# How a nanobody meets VapC, one substitution at a time

Our target was the ribonuclease VapC from *Thermoproteus*, shown here as a sequence that may be one domain of it. The binder was a nanobody. Everything that follows, the structures as well as the shifts in binding, came out of computation, and none of it was measured.

Target sequence: MRLAVDTSVVLATLEGTTDALLEYAKRGWRLYITEYNLTEVMYVLCRRLGAEAARRAVERLLNSRTLRPYPAADLHGEAAMCKCRHAISLPDCYTIALARRLNTRALFMREKELEKALKRGELADIVQFV

Starting binder sequence: QVQLVESGGGLVQAGGSLRLSCTASGYTFSLFTLAWYRQAPGKERELVAAISRDGSTNYADSVKGRFTISRDNTKNTVSLQMDSLKPEDTAVYYCNAALNMGFIGLTVNFWGQGTQVTVSS

Computed backbone of the complex, before any changes:
């Protein structure tokens, strides 16, 4: 079984506010992140913790093989259409595009813009909250 | 990125009190374990007190009953109340904030520049 994983879930897992990635990995799930979202993880950690800490954290995250990076180049069109249709962030749209490509769901931490989209009847087939 | 600024150090007579404060900028403290360390001339830096994310505290034996660590996550501060001060408490006191990313086995540490505490007899 496969999941597309958003930046928000990775950050929350690293900071210890959720065990979601570990629990899915223990159950044998294959967990994917786009290279675009991985860049966002690194950028956010850099802003919060500094460049060296961010580099080390991302390196260890990748070396753990918990997450499978997926090339963003194949997803640009689908992510753009998602952004065109929905009032959510572009990084969220890359995660959704990946989930559609893999015929699975996209895992997010709860956030207002996604919740608003779901209330409008948008993305219900794809968005899953931790 | 996280930057730590200590305040409250100074000169005090034995038996007196001081309150050290450390304020963070750039990121919220709520996810960090916070601590005070001290280093006297010619000695190694030693842990004085720590307070975890859930508020659990730990003290060096030499300061138990005299020092109290506390945190205020809304103000991004950690404080050390130091009572019944002794000349042996003379040191540079450093604020420390540690983020433990246990999932990947990495701890990220931030340190303040230090504040001098001098206890005269």
């Amino acid at each position: 079984m496969r999941l597309a994983v958003d930046t928000s879930v990775v950050l929350a897992t690293l900071e210890g506010t959720t065990d979601a990635l570990l629990e899915y990995a223990k159950r044998g799930w294959r967990l994917y992140i786009t290279e675009y979202n991985l860049t966002e993880v690194m950028y956010v950690l850099c802003r919060r913790l500094g460049a060296e800490a961010a580099r080390r954290a991302v390196e260890r995250l990748l070396n753990s093989r918990t997450l499978r990076p997926y090339p963003a180049a194949d997803l640009h069109g689908e992510a753009a259409m998602c952004k065109c249709r929905h009032a959510i962030s572009l990084p969220d749209c890359y995660t959704i595009a990946l989930a559609r490509r893999l015929n699975t769901r996209a895992l997010f931490m709860r956030e207002k813009e996604l919740e608003k989209a779901l209330k409008r009847g948008e993305l219900a087939d794809i968005v899953q909250f931790v | 990125q996280v930057q730590l600024v200590e305040s409250g150090g100074g000169l005090v007579q034995a038996g007196g009190s001081l309150r050290l404060s450390c304020t963070a900028s750039g990121y919220t403290f709520s996810l960090f374990t916070l601590a005070w360390y001290r280093q006297a001339p010619g000695k190694e830096r030693e842990l004085v007190a720590a307070i975890s994310r859930d508020g659990s505290t730990n003290y060096a034996d030499s300061v138990k009953g005299r020092f109290t660590i506390s945190r205020d996550n809304t103000k991004n501060t950690v404080s050390l109340q130091m009572d019944s001060l002794k000349p042996e408490d003379t040191a540079v006191y450093y604020c420390n904030a540690a983020l433990n990313m246990g999932f990947i086995g990495l701890t990220v540490n931030f340190w303040g520049q230090g504040t001098q505490v001098t206890v005269s007899s």

Residues are numbered sequentially along each chain. In the modelled complex, the nanobody sat on a mostly helical face of the target, where greasy residues such as L14, L22 and L61 lay among the arginines R47, R48, R56 and R60. CDR3 did most of the covering. The binder's F103 reached T13, L22, L61 and T66, while I104 lay against L14, A57, R60 and L61. Next to them, L106 covered R56, A57 and R60, V108 met A53, and the backbone of G105 hydrogen-bonded to R60. At the other side of the site, Y27 and L31 in CDR1 and R53 in CDR2 gathered around E15, and the framework residues Q1 and V2 paired backbone to backbone with R47 and R48.

Each round below tested one or two substitutions on the best design so far, which we'll call the template.

## Round 1: N100D

The substitution was N100D, in CDR3, trading a neutral amide for a negatively charged carboxylate of nearly the same size. The new design was predicted to bind more tightly, and D100 became part of the template.

The contacts don't explain why. N100 only grazed the target's L14, and so did D100. One possible inference is charge: this face of the target is rich in arginine, and a negative group may be favored nearby even without a direct partner.

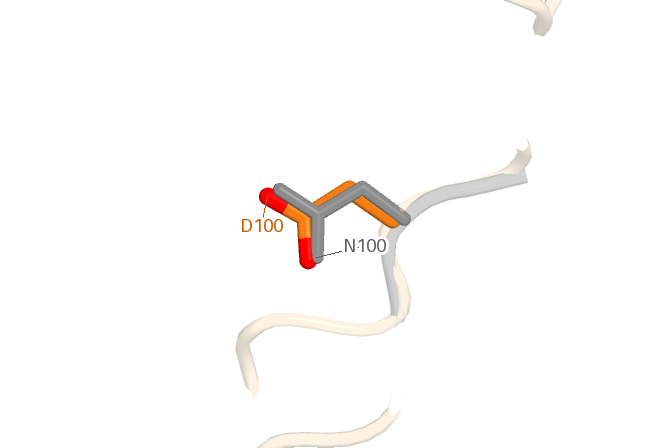
Close-up of N100D, with the old side chain in gray and the new one in orange; target residues are drawn in blue when near, but none is close enough here. Throughout, dashed lines are the polar contacts of just the one model drawn; some don't hold up in repeat predictions, and the text doesn't count them.

## Round 2: F103L

Here the large aromatic side chain of F103, in CDR3, gave way to the smaller, branched one of leucine. The result was predicted to bind more weakly than the template, so F103 stayed.

F103 had been lodged among the target's T13, L22, L61 and T66. L103 kept only L22. Both side chains are greasy, so the likely difference is size: leucine seems too small to fill the space that phenylalanine occupied.

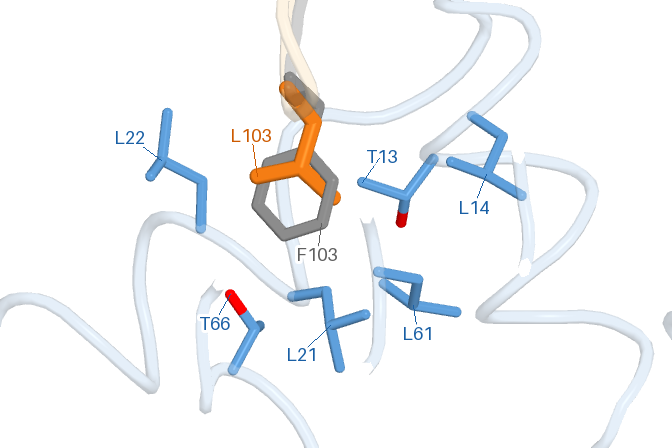
Close-up of F103L, with target residues T13, L14, L21, L22, L61 and T66.

## Round 3: L31I + V108R

This round paired a subtle change in CDR1, L31I, with a drastic one in CDR3, V108R. Together they were predicted to bind far more weakly, and the template was unchanged.

In the template, L31 lay against the target's E15 and V108 against A53. The double variant gave no placement reliable enough to read new contacts from. Arginine is long and charged, a poor replacement for a compact greasy residue facing an alanine, so V108R is a reasonable suspect. Still, the pair was tested together, and the blame can't be divided.

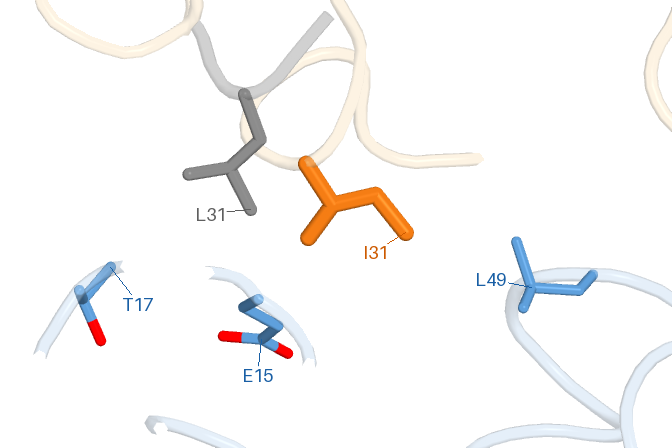
Close-up of L31I, with target residues E15, T17 and L49.

## Round 4: L34Q + I104V

Two substitutions again: L34Q in CDR1, greasy to polar, and I104V in CDR3, which trimmed a greasy side chain slightly. The pair was predicted to bind more tightly than the template, and both changes were carried forward alongside D100.

Residue 34 had no steady contact with the target before or after. V104 kept L14, R60 and L61, gave up A57, and gained a hydrogen bond from its own backbone to R60. In CDR1, T28 now paired backbone to backbone with R48 and lay against it, as did the side chain of L31. In exchange, Q1 lost its backbone pairing with R47 and its contact with G50, and Y27 lost its hydrogen bond to E15. Perhaps the slimmer valine let the loop settle closer to R60, but nothing here separates its effect from that of L34Q.

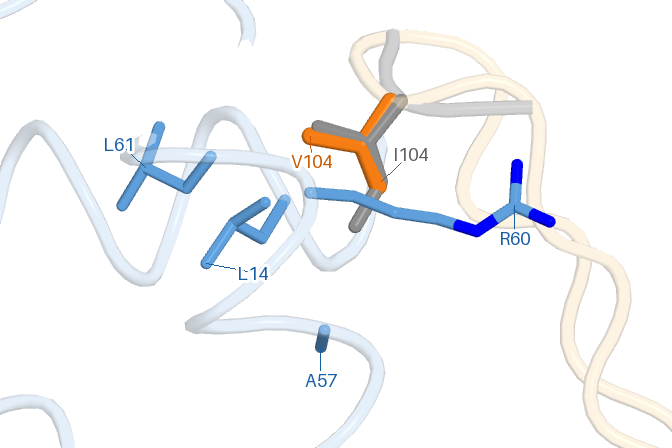
Close-up of I104V, with target residues L14, A57, R60 and L61.

## Round 5: L106V + V108P

Both substitutions fell in CDR3: L106V shortened a greasy side chain, and V108P brought in a proline. The double variant was predicted to bind far more weakly, leaving the template as it was.

L106 had covered the target's R56, A57 and R60, and V108 had met A53. No dependable arrangement emerged for their replacements. Valine reaches less far than leucine, and proline restricts the backbone; either could have disturbed the loop, and this round can't say which did.

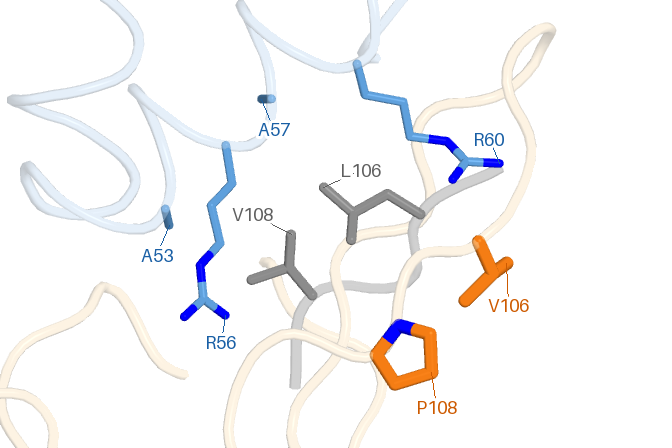
Close-up of L106V and V108P, with target residues A53, R56, A57 and R60.

## Round 6: T28Y + F32L

Now CDR1 changed at two places, with T28Y adding a large aromatic ring and F32L removing one. The prediction was weaker binding than the template, and neither change was kept.

Y28 looked productive by itself: it hydrogen-bonded to the target's E15 and lay against E15, R48 and L49. Q1 and V2 also regained their backbone pairings with R47 and R48. Yet L32 held no steady contact where F32 had met L49, Y27 let go of L49, L31 of R48, and F103 of L21. We can infer that the new contacts didn't repay the lost ones, though not which substitution cost more.

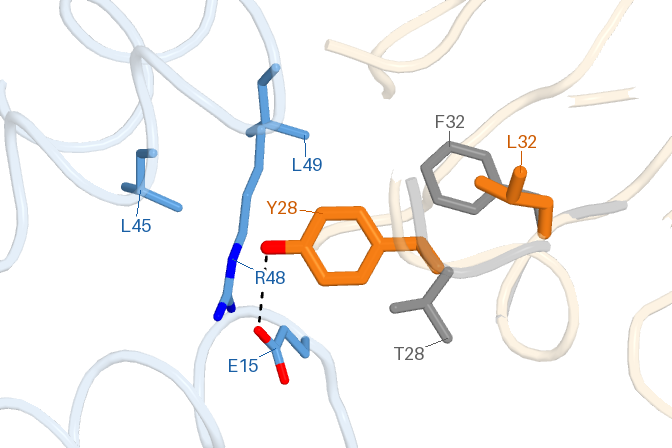
Close-up of T28Y and F32L, with the old binder laid onto the new pose and target residues E15, L45, R48 and L49.

## Round 7: V108T

This time position 108 changed alone, from valine to threonine, which is close in size but carries a hydroxyl. V108T was predicted to bind more weakly, and the template kept its valine.

T108 still rested on the target's A53, so the local contact survived. A little further along the loop, M101 lost its contact with L14. Since size barely changed, polarity is the likelier reason: a hydroxyl gains little from facing alanine's methyl group.

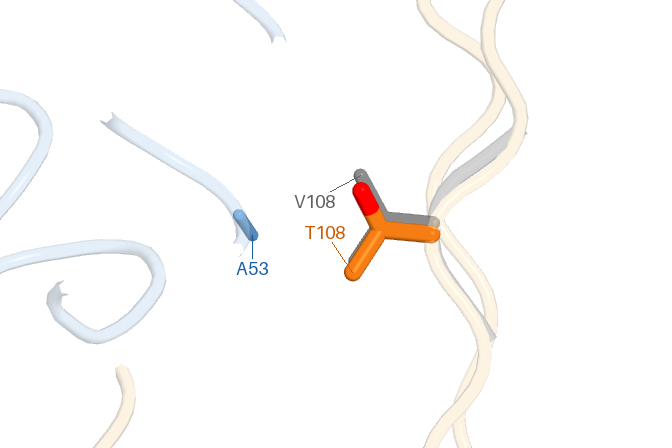
Close-up of V108T, with target residue A53.

## Round 8: L99F + G105D

Two more CDR3 positions changed together: L99F enlarged a greasy side chain, and G105D put a charged one where glycine has none. The variant was predicted to bind more weakly than the template, which stayed in place.

F99 lay firmly against the target's L49, which L99 had only brushed. D105, however, lost the backbone hydrogen bond that G105 had made to R60. The whole pose shifted too: V2 moved onto E52, Y27 left L49, and T28 swapped its backbone pairing with R48 for a side-chain hydrogen bond to that residue's backbone. A side chain at 105 may simply need room that the loop lacks, but the L99F change clouds that reading.

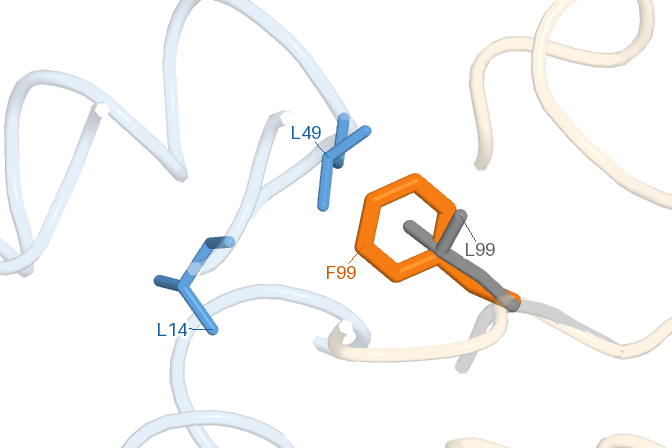
Close-up of L99F, with the old binder laid onto the new pose and target residues L14 and L49.

## Round 9: L106W

L106W replaced a mid-sized greasy side chain in CDR3 with the largest aromatic one. Predicted binding was about the same as the template's, so L106 was retained.

W106 held on to the target's R56, A57 and R60 and added A53. F110 also reached A53, but V108 lost its place there. The extra surface at 106 was probably offset by what V108 gave up.

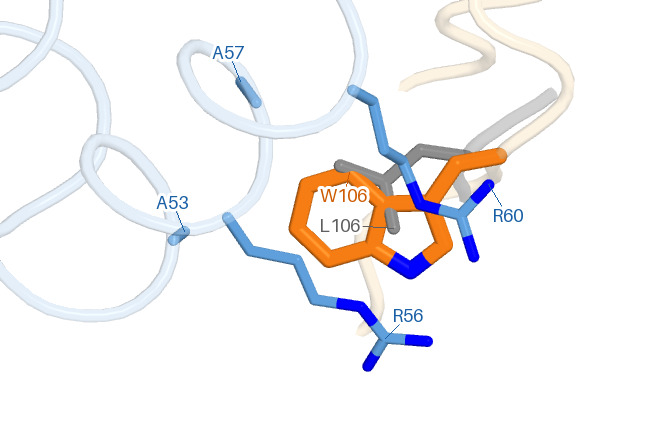
Close-up of L106W, with target residues A53, R56, A57 and R60.

## Round 10: F32W + M101L

One substitution fell in CDR1, F32W, and the other in CDR3, M101L. Together they were predicted to bind far more weakly, and the template didn't change.

F32 had lain against the target's L49, and M101 had touched L14, L49 and A57. The variant offered no trustworthy pose to compare. All four side chains are largely greasy, so shape is a likelier culprit than polarity: tryptophan is bulkier than phenylalanine, and leucine is less flexible than methionine. The two effects remain tangled.

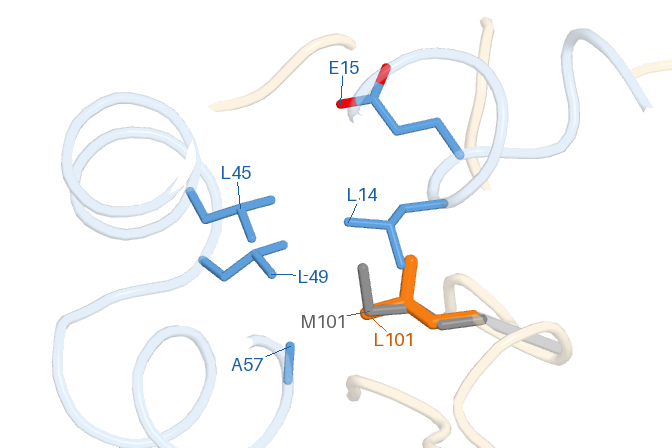
Close-up of M101L, with target residues L14, E15, L45, L49 and A57.

## Round 11: T28N

T28N, in CDR1, was a small change on paper, exchanging one modest polar side chain for another. It was nevertheless predicted to bind far more weakly, and T28 stayed in the template.

The modelled contacts give no clue. N28 kept both the backbone pairing with the target's R48 and the packing against it, just as T28 had. The size of the drop is unexplained, and it's a useful reminder that a preserved contact pattern doesn't guarantee preserved predicted binding.

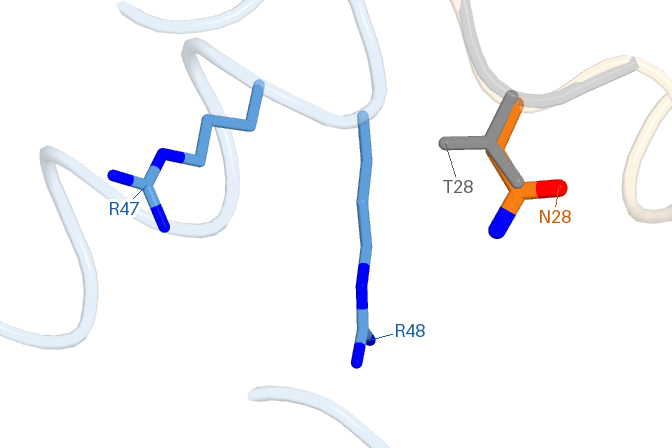
Close-up of T28N, with target residues R47 and R48.

## Round 12: F103Y + V108R

F103Y added a hydroxyl to the ring in CDR3, while V108R appeared again in a new pairing. The prediction was far weaker binding, and the template held.

By now F103 sat among the target's T13, L21, L22, L61 and T66, with V108 still on A53. Neither replacement could be placed with confidence. A hydroxyl may be unwelcome among those leucines, and a charged arginine may be unwelcome by A53, but their contributions can't be told apart.

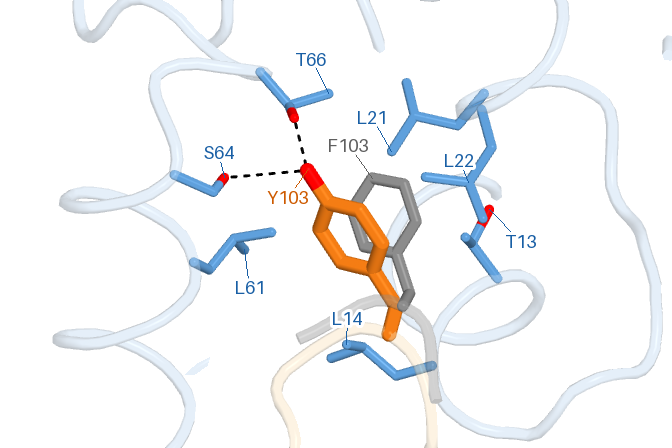
Close-up of F103Y, with target residues T13, L14, L21, L22, L61, S64 and T66.

## Round 13: Y27M + F110M

Two aromatic residues became methionines, Y27M in CDR1 and F110M in CDR3. Predicted binding was essentially level with the template, and neither substitution was adopted.

Y27 had lain against the target's L49; M27 only skimmed R47 and R48. F110 had brushed L49, and M110 brushed L49 and A53. The simplest inference is that flexible, greasy methionine was an adequate stand-in at these lightly engaged positions, unless one change masked the other.

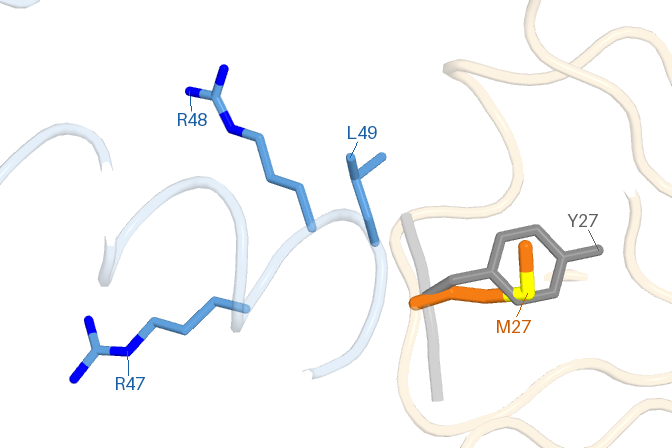
Close-up of Y27M, with target residues R47, R48 and L49.

## Round 14: Y27W

Y27W exchanged one aromatic side chain in CDR1 for a larger one. This variant was predicted to bind far more weakly than the template, and Y27 remained.

W27 itself gained ground, lying against the target's R48 as well as L49. Q1 recovered its backbone pairing with R47 and its contact with G50, and L99 settled on L49. But T28 lost both its backbone pairing and its packing with R48, and L31 left R48 too. Tryptophan's bulk probably displaced its neighbors.

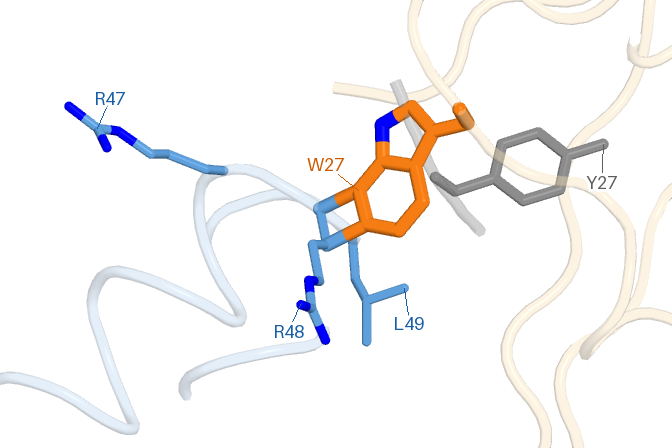
Close-up of Y27W, with the old binder laid onto the new pose and target residues R47, R48 and L49.

## Round 15: V108A

V108A cut the CDR3 valine down to a single methyl group. It was predicted to bind far more weakly, and V108 stayed.

A108 barely met the target's A53, and M101 again lost L14. The side chain was still greasy, so the probable fault is size: alanine is too short to fill the gap.

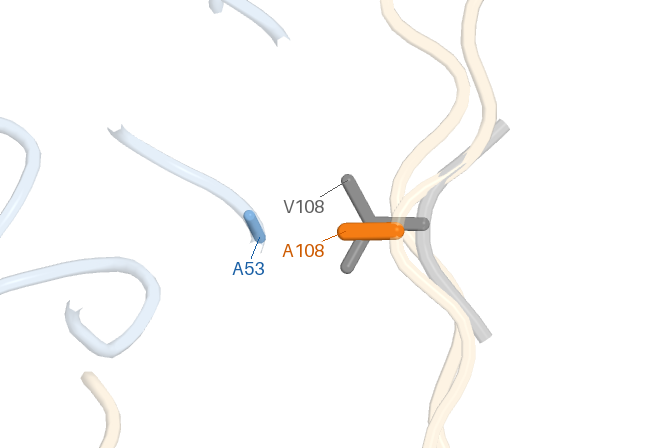
Close-up of V108A, with target residue A53.

## Round 16: L99G

L99G removed a CDR3 side chain altogether. The variant was predicted to bind far more weakly, and the template kept L99.

L99 had made only loose contact with the target's E15 and L49, and G99 yielded no reliable pose. Such light contacts hardly account for so large a drop. Glycine is unusually flexible, so a less ordered loop is a plausible inference.

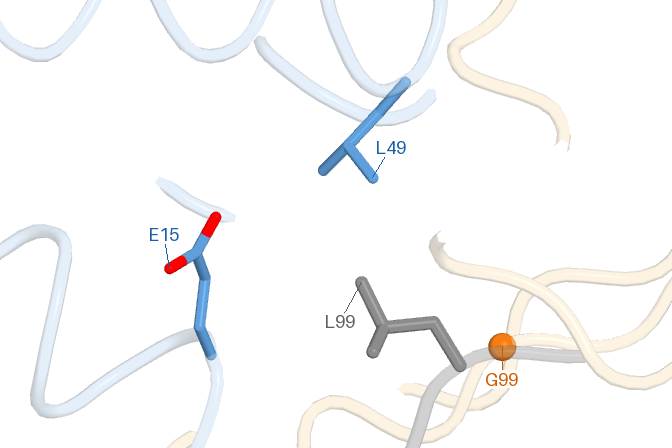
Close-up of L99G, with target residues E15 and L49.

## Where the template ended up

The best design was the template from round 4, carrying N100D, L34Q and I104V. It was predicted to bind far more tightly than the starting design, through an interface modelled with moderate confidence.

Final binder sequence: QVQLVESGGGLVQAGGSLRLSCTASGYTFSLFTQAWYRQAPGKERELVAAISRDGSTNYADSVKGRFTISRDNTKNTVSLQMDSLKPEDTAVYYCNAALDMGFVGLTVNFWGQGTQVTVSS

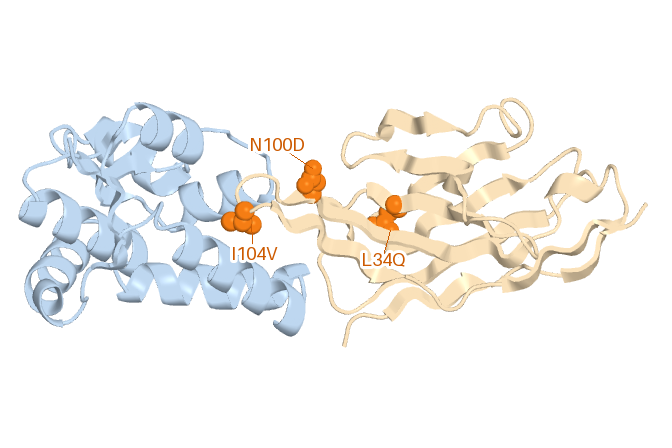
The whole final complex, with the target in pale blue, the binder in pale orange, and the side chains that differ from the start as orange spheres.

## What this target wants from a binder

The predictions favor a snug, greasy CDR3. Position 108 gave the clearest lesson: valine suited the target's A53, while alanine was too small and threonine too polar, and arginine and proline failed in pairs. Position 103 favored phenylalanine among T13, the leucines and T66; leucine fell short, and tyrosine did badly alongside V108R. At 106, facing R56, A57 and R60, leucine and tryptophan were predicted to serve equally, while valine failed only in company.

Near R60, valine at 104 and glycine at 105 both offered backbone hydrogen bonds, and both are worth keeping, though each was tested only in a pair. Aspartate at 100 was favored without a clear contact to explain it. Leucine at 99 mattered more than its light contacts suggested.

In CDR1, the predictions favor keeping threonine at 28 beside R48, and avoiding tryptophan at 27, where methionine seemed tolerable. Phenylalanine at 32 and methionine at 101 also look worth keeping, on paired evidence only. R53, whose side chain hydrogen-bonds to the backbone of E15, was never varied, so its importance remains open.

Above all, the predictions warn against judging a substitution by its own new contacts. Y27W gained some and still lost out, as its neighbors gave up theirs.